A nanobody against a mammalian galectin

A phenylalanine closes the chain of this target, a mammalian galectin, and offers its aromatic ring to a binder. Around it lie β-strands carrying valine, leucine, isoleucine and two arginines, with aspartate-rich loops at the edge of the site.

The target sequence: MASENLTVPHKATCPEGLRPGSVVRLRGVVPQEAARFHVNFLCGEEAGADTALHFNPRMDTGEVVFNSFEGGSWKKEERGRGLPFRRGEPFDLLLIAADDGYKVVIGDAEYHRFAHRVPPQRVRGLEVGGDVLLQAVRIF

The starting nanobody: QVQLQESGGGLVQAGGSLRLSCVASGRSISDYAMVWFRQAPGKERKFVAAILNDVTIYAESVKGRFTISRDNAKNTVHLQMNSLKPEDTAVYYCHSINFDTEEKYWGKGTQVTVSS

Folding the sequences together gives this model.
Amino acid sequence: MASENLTVPHKATCPEGLRPGSVVRLRGVVPQEAARFHVNFLCGEEAGADTALHFNPRMDTGEVVFNSFEGGSWKKEERGRGLPFRRGEPFDLLLIAADDGYKVVIGDAEYHRFAHRVPPQRVRGLEVGGDVLLQAVRIF
Amino acid sequence: QVQLQESGGGLVQAGGSLRLSCVASGRSISDYAMVWFRQAPGKERKFVAAILNDVTIYAESVKGRFTISRDNAKNTVHLQMNSLKPEDTAVYYCHSINFDTEEKYWGKGTQVTVSS
């Protein structure tokens, strides 16, 4: 038996930042007992570095929370409509940088748009953590 | 292997329109993200528009004027360019990305020149 799941928490670097047209793709499975997981677009490696996008599906509360961490504090939470993740099921997630924000695509449907609060060019890496079986993470 | 061939460039007066085509050969583009880039003389290559499945993305400088579309049956992606401006003058490149295999391909480009 061979499995190629990625270790979670997972970190990847993005040394040139994100630009309009950049795509971050995640494929994985939500575990049967999952509470929540997150994807952070980080502007640095230091503790307290700004987070341009915090994307947080919450199976335990039935919502997806979006936020940014700027200058040492979390900002205004946004919530998408519904929860397009199911415990025990695979997902294919695209986080697409457009000029005005991130377009979030799950499967073949646009789920949400998160306006840029921090310039995407400042992003230097990403981190995926929490209750997720992560199969692939790619930055295009 | 995928080969990309752009066409439809040329000389047009400001305010005019052009329709670029990019025909792919080798494999179906239905599983690829298709992207247009442009490069003005002496400048770096810049993103113009992309189509990923049915999601479209545009650079702010072209939003509302350019429309990207694709015809999977003809293995072709199009860029409809309206209300052209002299600053749209560039070589336009077609680019394809397969997210599963990470294969990336570039066309050779087509010149668009917008005169005032």

Every structure here, like every gain, loss or tie, was a computational estimate and not a measurement. Residues are numbered sequentially along each chain, not by an antibody scheme. Each variant was built on the baseline, the best design so far, and only improvements were carried forward.

The first edit was Ile57Lys, in CDR2, where isoleucine rested against the target's Ile96. The variant's predicted grip was looser than before. It could not be placed reliably on the target, perhaps because a charged side chain suited this nonpolar contact poorly.

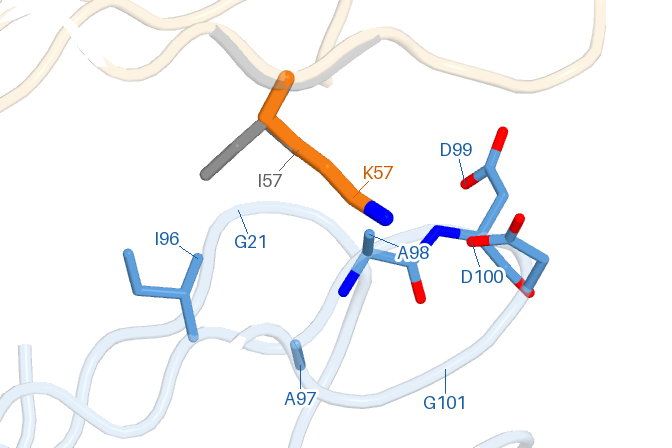
Ile57Lys laid onto the earlier pose near target Ile96 and Ala98, with the old side chain gray, the new one orange and target residues blue. Dashes in these pictures mark polar contacts in a single prediction; the text follows the consensus of the predictions, so the two can differ.

Phe99Arg and Glu102Asp came together in CDR3. The phenylalanine lay against the target's Val23, Arg25 and Phe140, while the glutamate touched Phe140 and formed a salt bridge with Arg138. The baseline was predicted to remain the better binder. No dependable pose emerged; an arginine facing Arg25 or a shortened acid could each have been responsible.

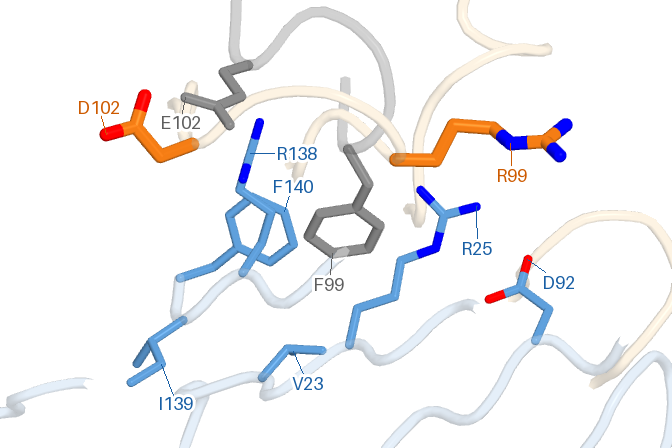
Phe99Arg and Glu102Asp with target Val23, Arg25, Arg138 and Phe140.

Leu52Ile, in CDR2, was paired with Ile97Leu, in CDR3. Leu52 had no lasting contact, and Ile97 touched the target's Phe140. The modelled association improved, and both edits entered the baseline. Ile52 now reached the target's Leu94, while Leu97 kept the Phe140 contact. Better nonpolar packing was a plausible cause, though neither edit could be credited alone.

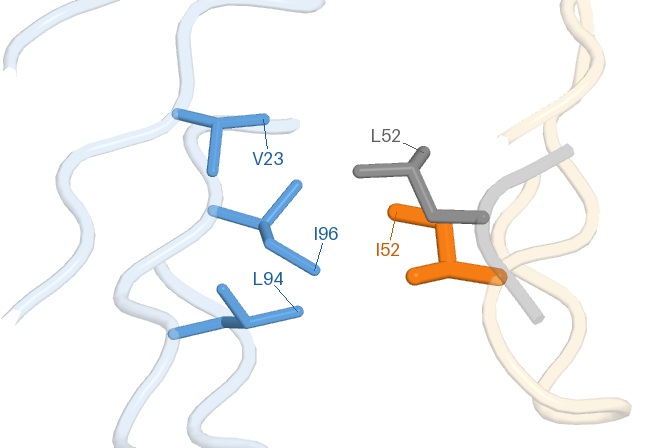
Leu52Ile with target Val23, Leu94 and Ile96.

Ile52Val took one carbon from the side chain touching the target's Leu94. It yielded a binder predicted to grip less firmly. Valine met the target's Ile96 instead of Leu94, suggesting that isoleucine's extra reach was useful.

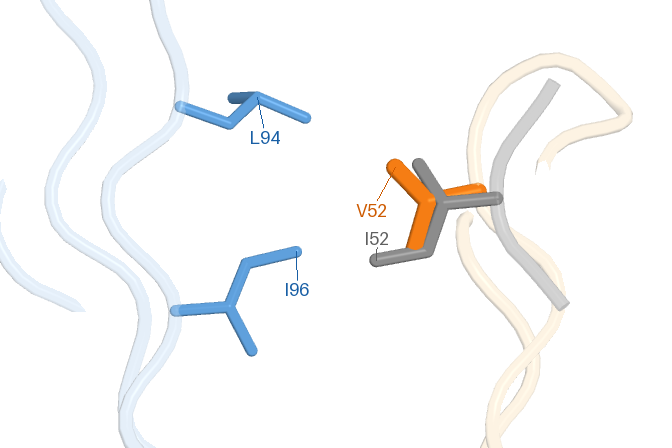
Ile52Val with target Leu94 and Ile96.

Phe99Ile replaced the ring that by then contacted the target's Val23, Arg25, Leu94 and Phe140. The predicted effect on affinity was strongly detrimental. The variant found no convincing placement, so being hydrophobic was apparently not enough; a broad, flat ring probably fitted these neighbors better than a branched chain.

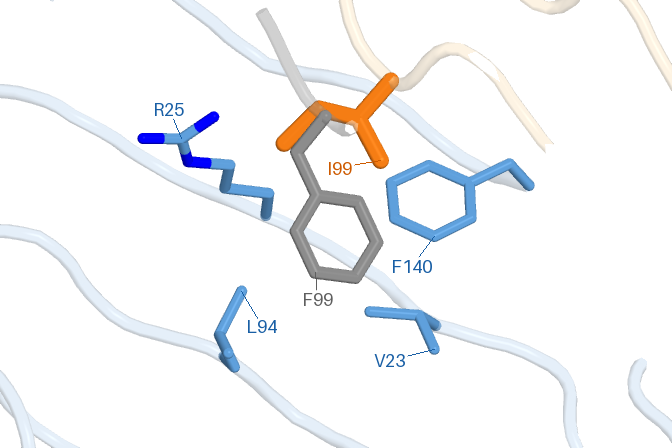
Phe99Ile with target Val23, Arg25, Leu94 and Phe140.

Asp100Glu and Glu102Leu altered two CDR3 acids, which formed salt bridges with the target's Arg25 and Arg138, respectively. Engineered into the baseline, the pair greatly loosened predicted binding, leaving no trustworthy pose. Leucine could not pair with Arg138, and the longer acid may have met Arg25 badly, but the two effects could not be separated.

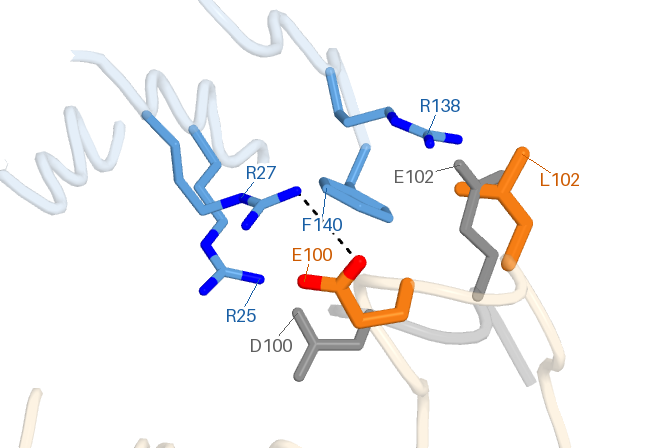
Asp100Glu and Glu102Leu with target Arg25, Arg27, Arg138 and Phe140.

Phe99Lys and Glu102Phe changed the two binder residues that shared the target's Phe140 and also met its Arg25 and Arg138. The variant's computed grip was far looser than before, and its position was uncertain. Together the edits added a positive charge and removed a negative one, which probably suited this arginine-bearing surface poorly.

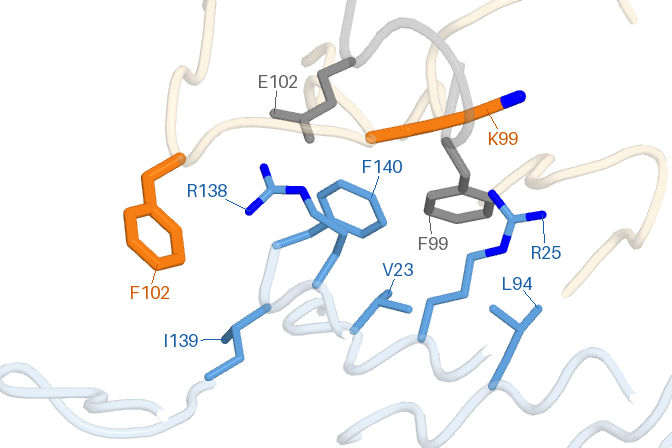
Phe99Lys and Glu102Phe with target Val23, Arg25, Arg138 and Phe140.

Tyr58Arg changed a CDR2 residue that only grazed the target's Lys103. The variant was predicted to roughly match the baseline, which was retained. Arginine made no persistent contact, so the position seemed peripheral.

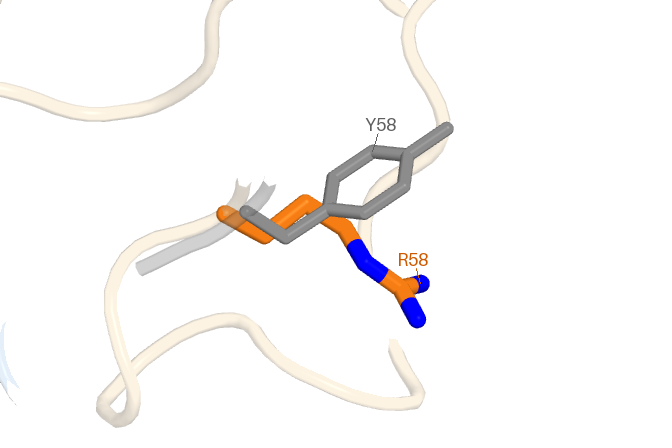
Tyr58Arg, with no target residue near enough to be drawn.

Val55Gly was combined with Leu97Met. The CDR2 valine leaned on the target's Val105, Ala109 and Glu110, and the leucine on Phe140. The modelled association deteriorated, and no pose could be trusted. Glycine removed a packing side chain and methionine introduced a more flexible one; either might have cost the fit.

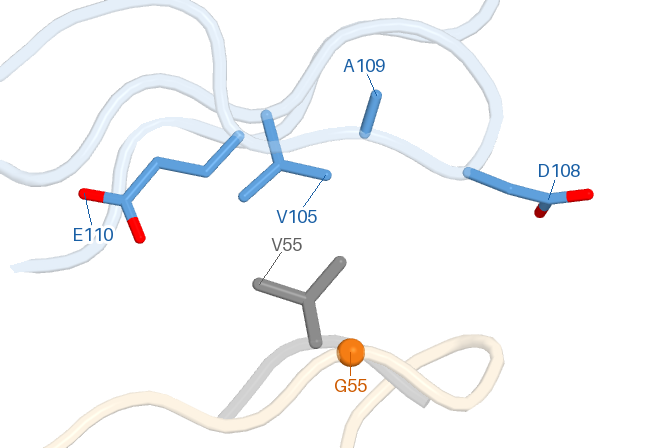
Val55Gly with target Val105, Ala109 and Glu110.

Ile57Gln and Glu102Gly came next. The isoleucine touched the target's Ile96 and Lys103, and the glutamate engaged Arg138 and Phe140. The pair yielded a binder expected to grip far less firmly, with no well-defined placement. A nonpolar side chain had turned polar and a salt bridge had been removed, and this variant could not apportion the loss.

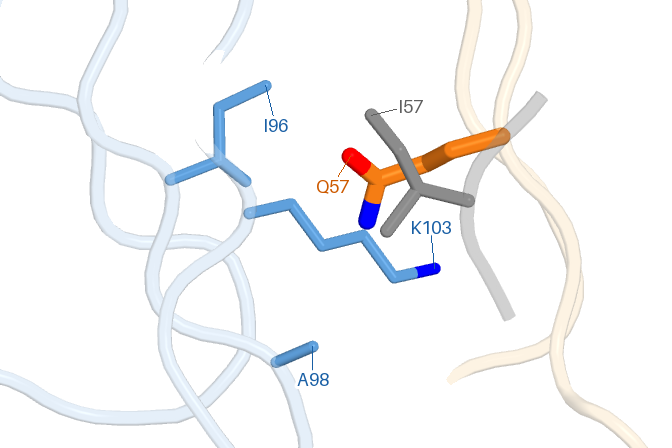
Ile57Gln with target Ile96, Ala98 and Lys103.

Phe99Tyr added a hydroxyl to the ring lying among the target's Val23, Arg25, Leu94 and Phe140. The predicted effect on affinity was severely detrimental, and the complex could not be modelled with confidence. Taken with the isoleucine result, this suggested a snug site that favored a flat ring and had no room or partner for a polar tip.

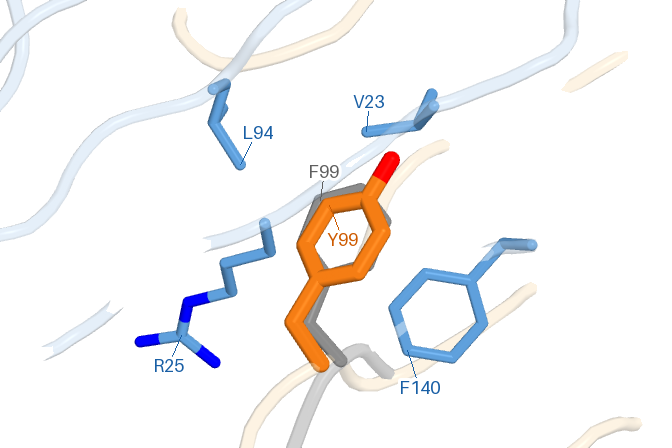
Phe99Tyr with target Val23, Arg25, Leu94 and Phe140.

Asn53Arg replaced a CDR2 residue that hydrogen-bonded to the target's Asp108. The edit tightened predicted binding and joined the baseline. Arginine formed a salt bridge with the target's Asp92, lay along Leu94 and hydrogen-bonded to the backbone of Gly107. These gains seemingly outweighed bringing its charge near the target's Arg25.

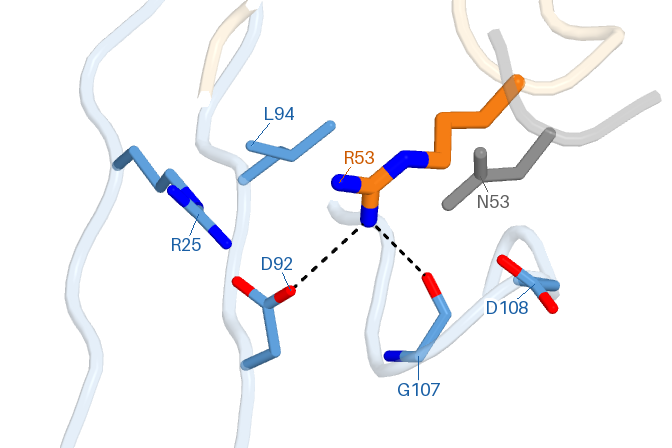
Asn53Arg with target Arg25, Asp92, Leu94, Gly107 and Asp108.

Arg53Phe was tried with Tyr58His. The arginine held the target's Asp92, Leu94 and Gly107, whereas the tyrosine merely brushed Asp99. The variant's predicted grip was looser than before. Phenylalanine settled against the target's Asp108, and histidine found no stable partner. Losing the arginine's interactions was the likelier cause, although the edits were not separated.

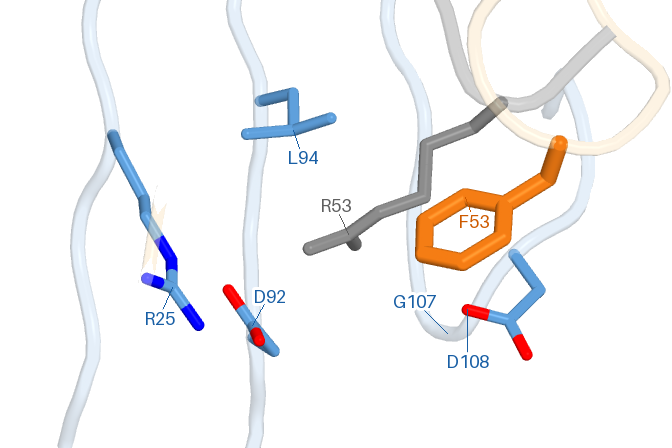
Arg53Phe with target Asp92, Leu94, Gly107 and Asp108.

Ala33Lys lengthened a CDR1 residue that had no consistent contact with the target. The variant was predicted to outperform the baseline and replaced it. Lysine hydrogen-bonded to the backbone of the target's Gly21, which alanine's methyl could not do. Elsewhere, the binder's Ile52 gained contact with the target's Val23 and its Ile57 with Pro20, while its Val55 left Val105 and its Phe99 lost a backbone hydrogen bond to Arg25. The benefit may therefore have come partly from a resettled interface.

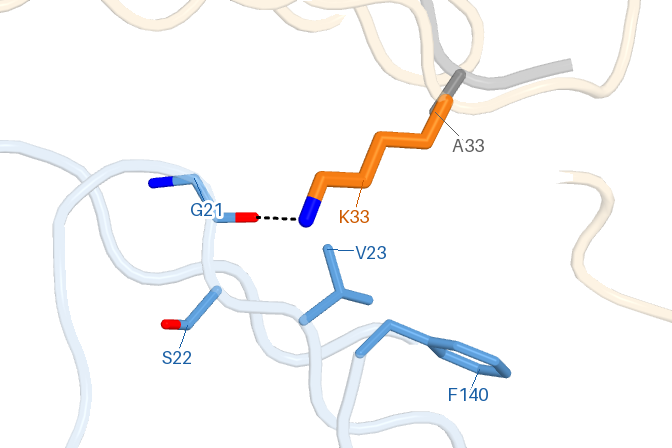
Ala33Lys with target Gly21, Ser22, Val23 and Phe140.

Ile57Val shortened the side chain now touching the target's Pro20, Ile96 and Ala98. The modelled association improved, and the edit was kept. Valine retained Pro20 and Ala98 but gave up Ile96, so the contacts alone did not explain the gain. Given the earlier lysine result, a compact nonpolar residue may simply have fitted best.

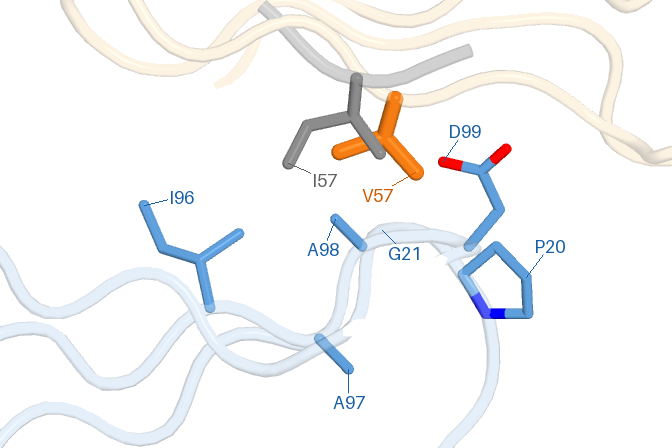
Ile57Val with target Pro20, Ile96 and Ala98.

Glu102Gly, on its own, removed the side chain that paired with the target's Arg138 and touched Phe140. It yielded a binder predicted to grip far less firmly. Glycine scarcely reached either residue, pointing to the lost salt bridge and packing as the cause. This edit could thus have accounted for the earlier result with Ile57Gln, leaving glutamine's own effect unknown.

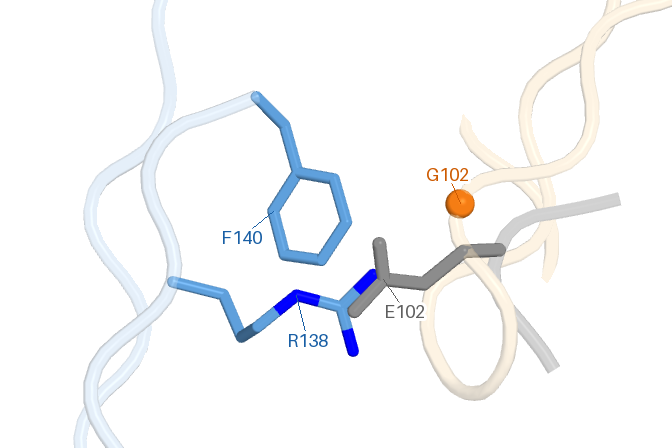
Glu102Gly with target Arg138 and Phe140.

The best design overall carried Ala33Lys, Leu52Ile, Asn53Arg, Ile57Val and Ile97Leu. It was predicted to bind far better than the starting nanobody, with a confidently modelled interface.

Its sequence: QVQLQESGGGLVQAGGSLRLSCVASGRSISDYKMVWFRQAPGKERKFVAAIIRDVTVYAESVKGRFTISRDNAKNTVHLQMNSLKPEDTAVYYCHSLNFDTEEKYWGKGTQVTVSS

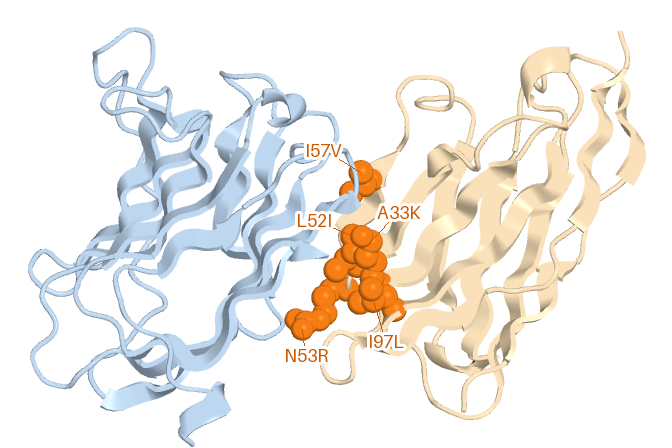
The final complex, with the target pale blue, the binder pale orange and side chains that differ from the start as orange spheres.

Around the target's Phe140, the predictions favored a CDR3 with phenylalanine at 99, an aliphatic residue at 97 and acids facing the arginines: Asp100 for Arg25 and Glu102 for Arg138. Across the target's Pro20, Val23, Ile96 and Ala98, they favored nonpolar side chains of well-matched size, isoleucine at binder position 52 and valine at 57. Val55 and the framework's Phe47 added packing, though neither was tested alone.

Long basic side chains were favored at binder positions 33 and 53, where they reached the target's backbone at Gly21 and Gly107. Arg53 also kept its Leu94 contact in the final model, though not its salt bridge to Asp92. Position 58 seemed to matter little. The predictions argued against lysine at 57, shortening Ile52, stripping the side chain from Glu102, and replacing Phe99, even with tyrosine.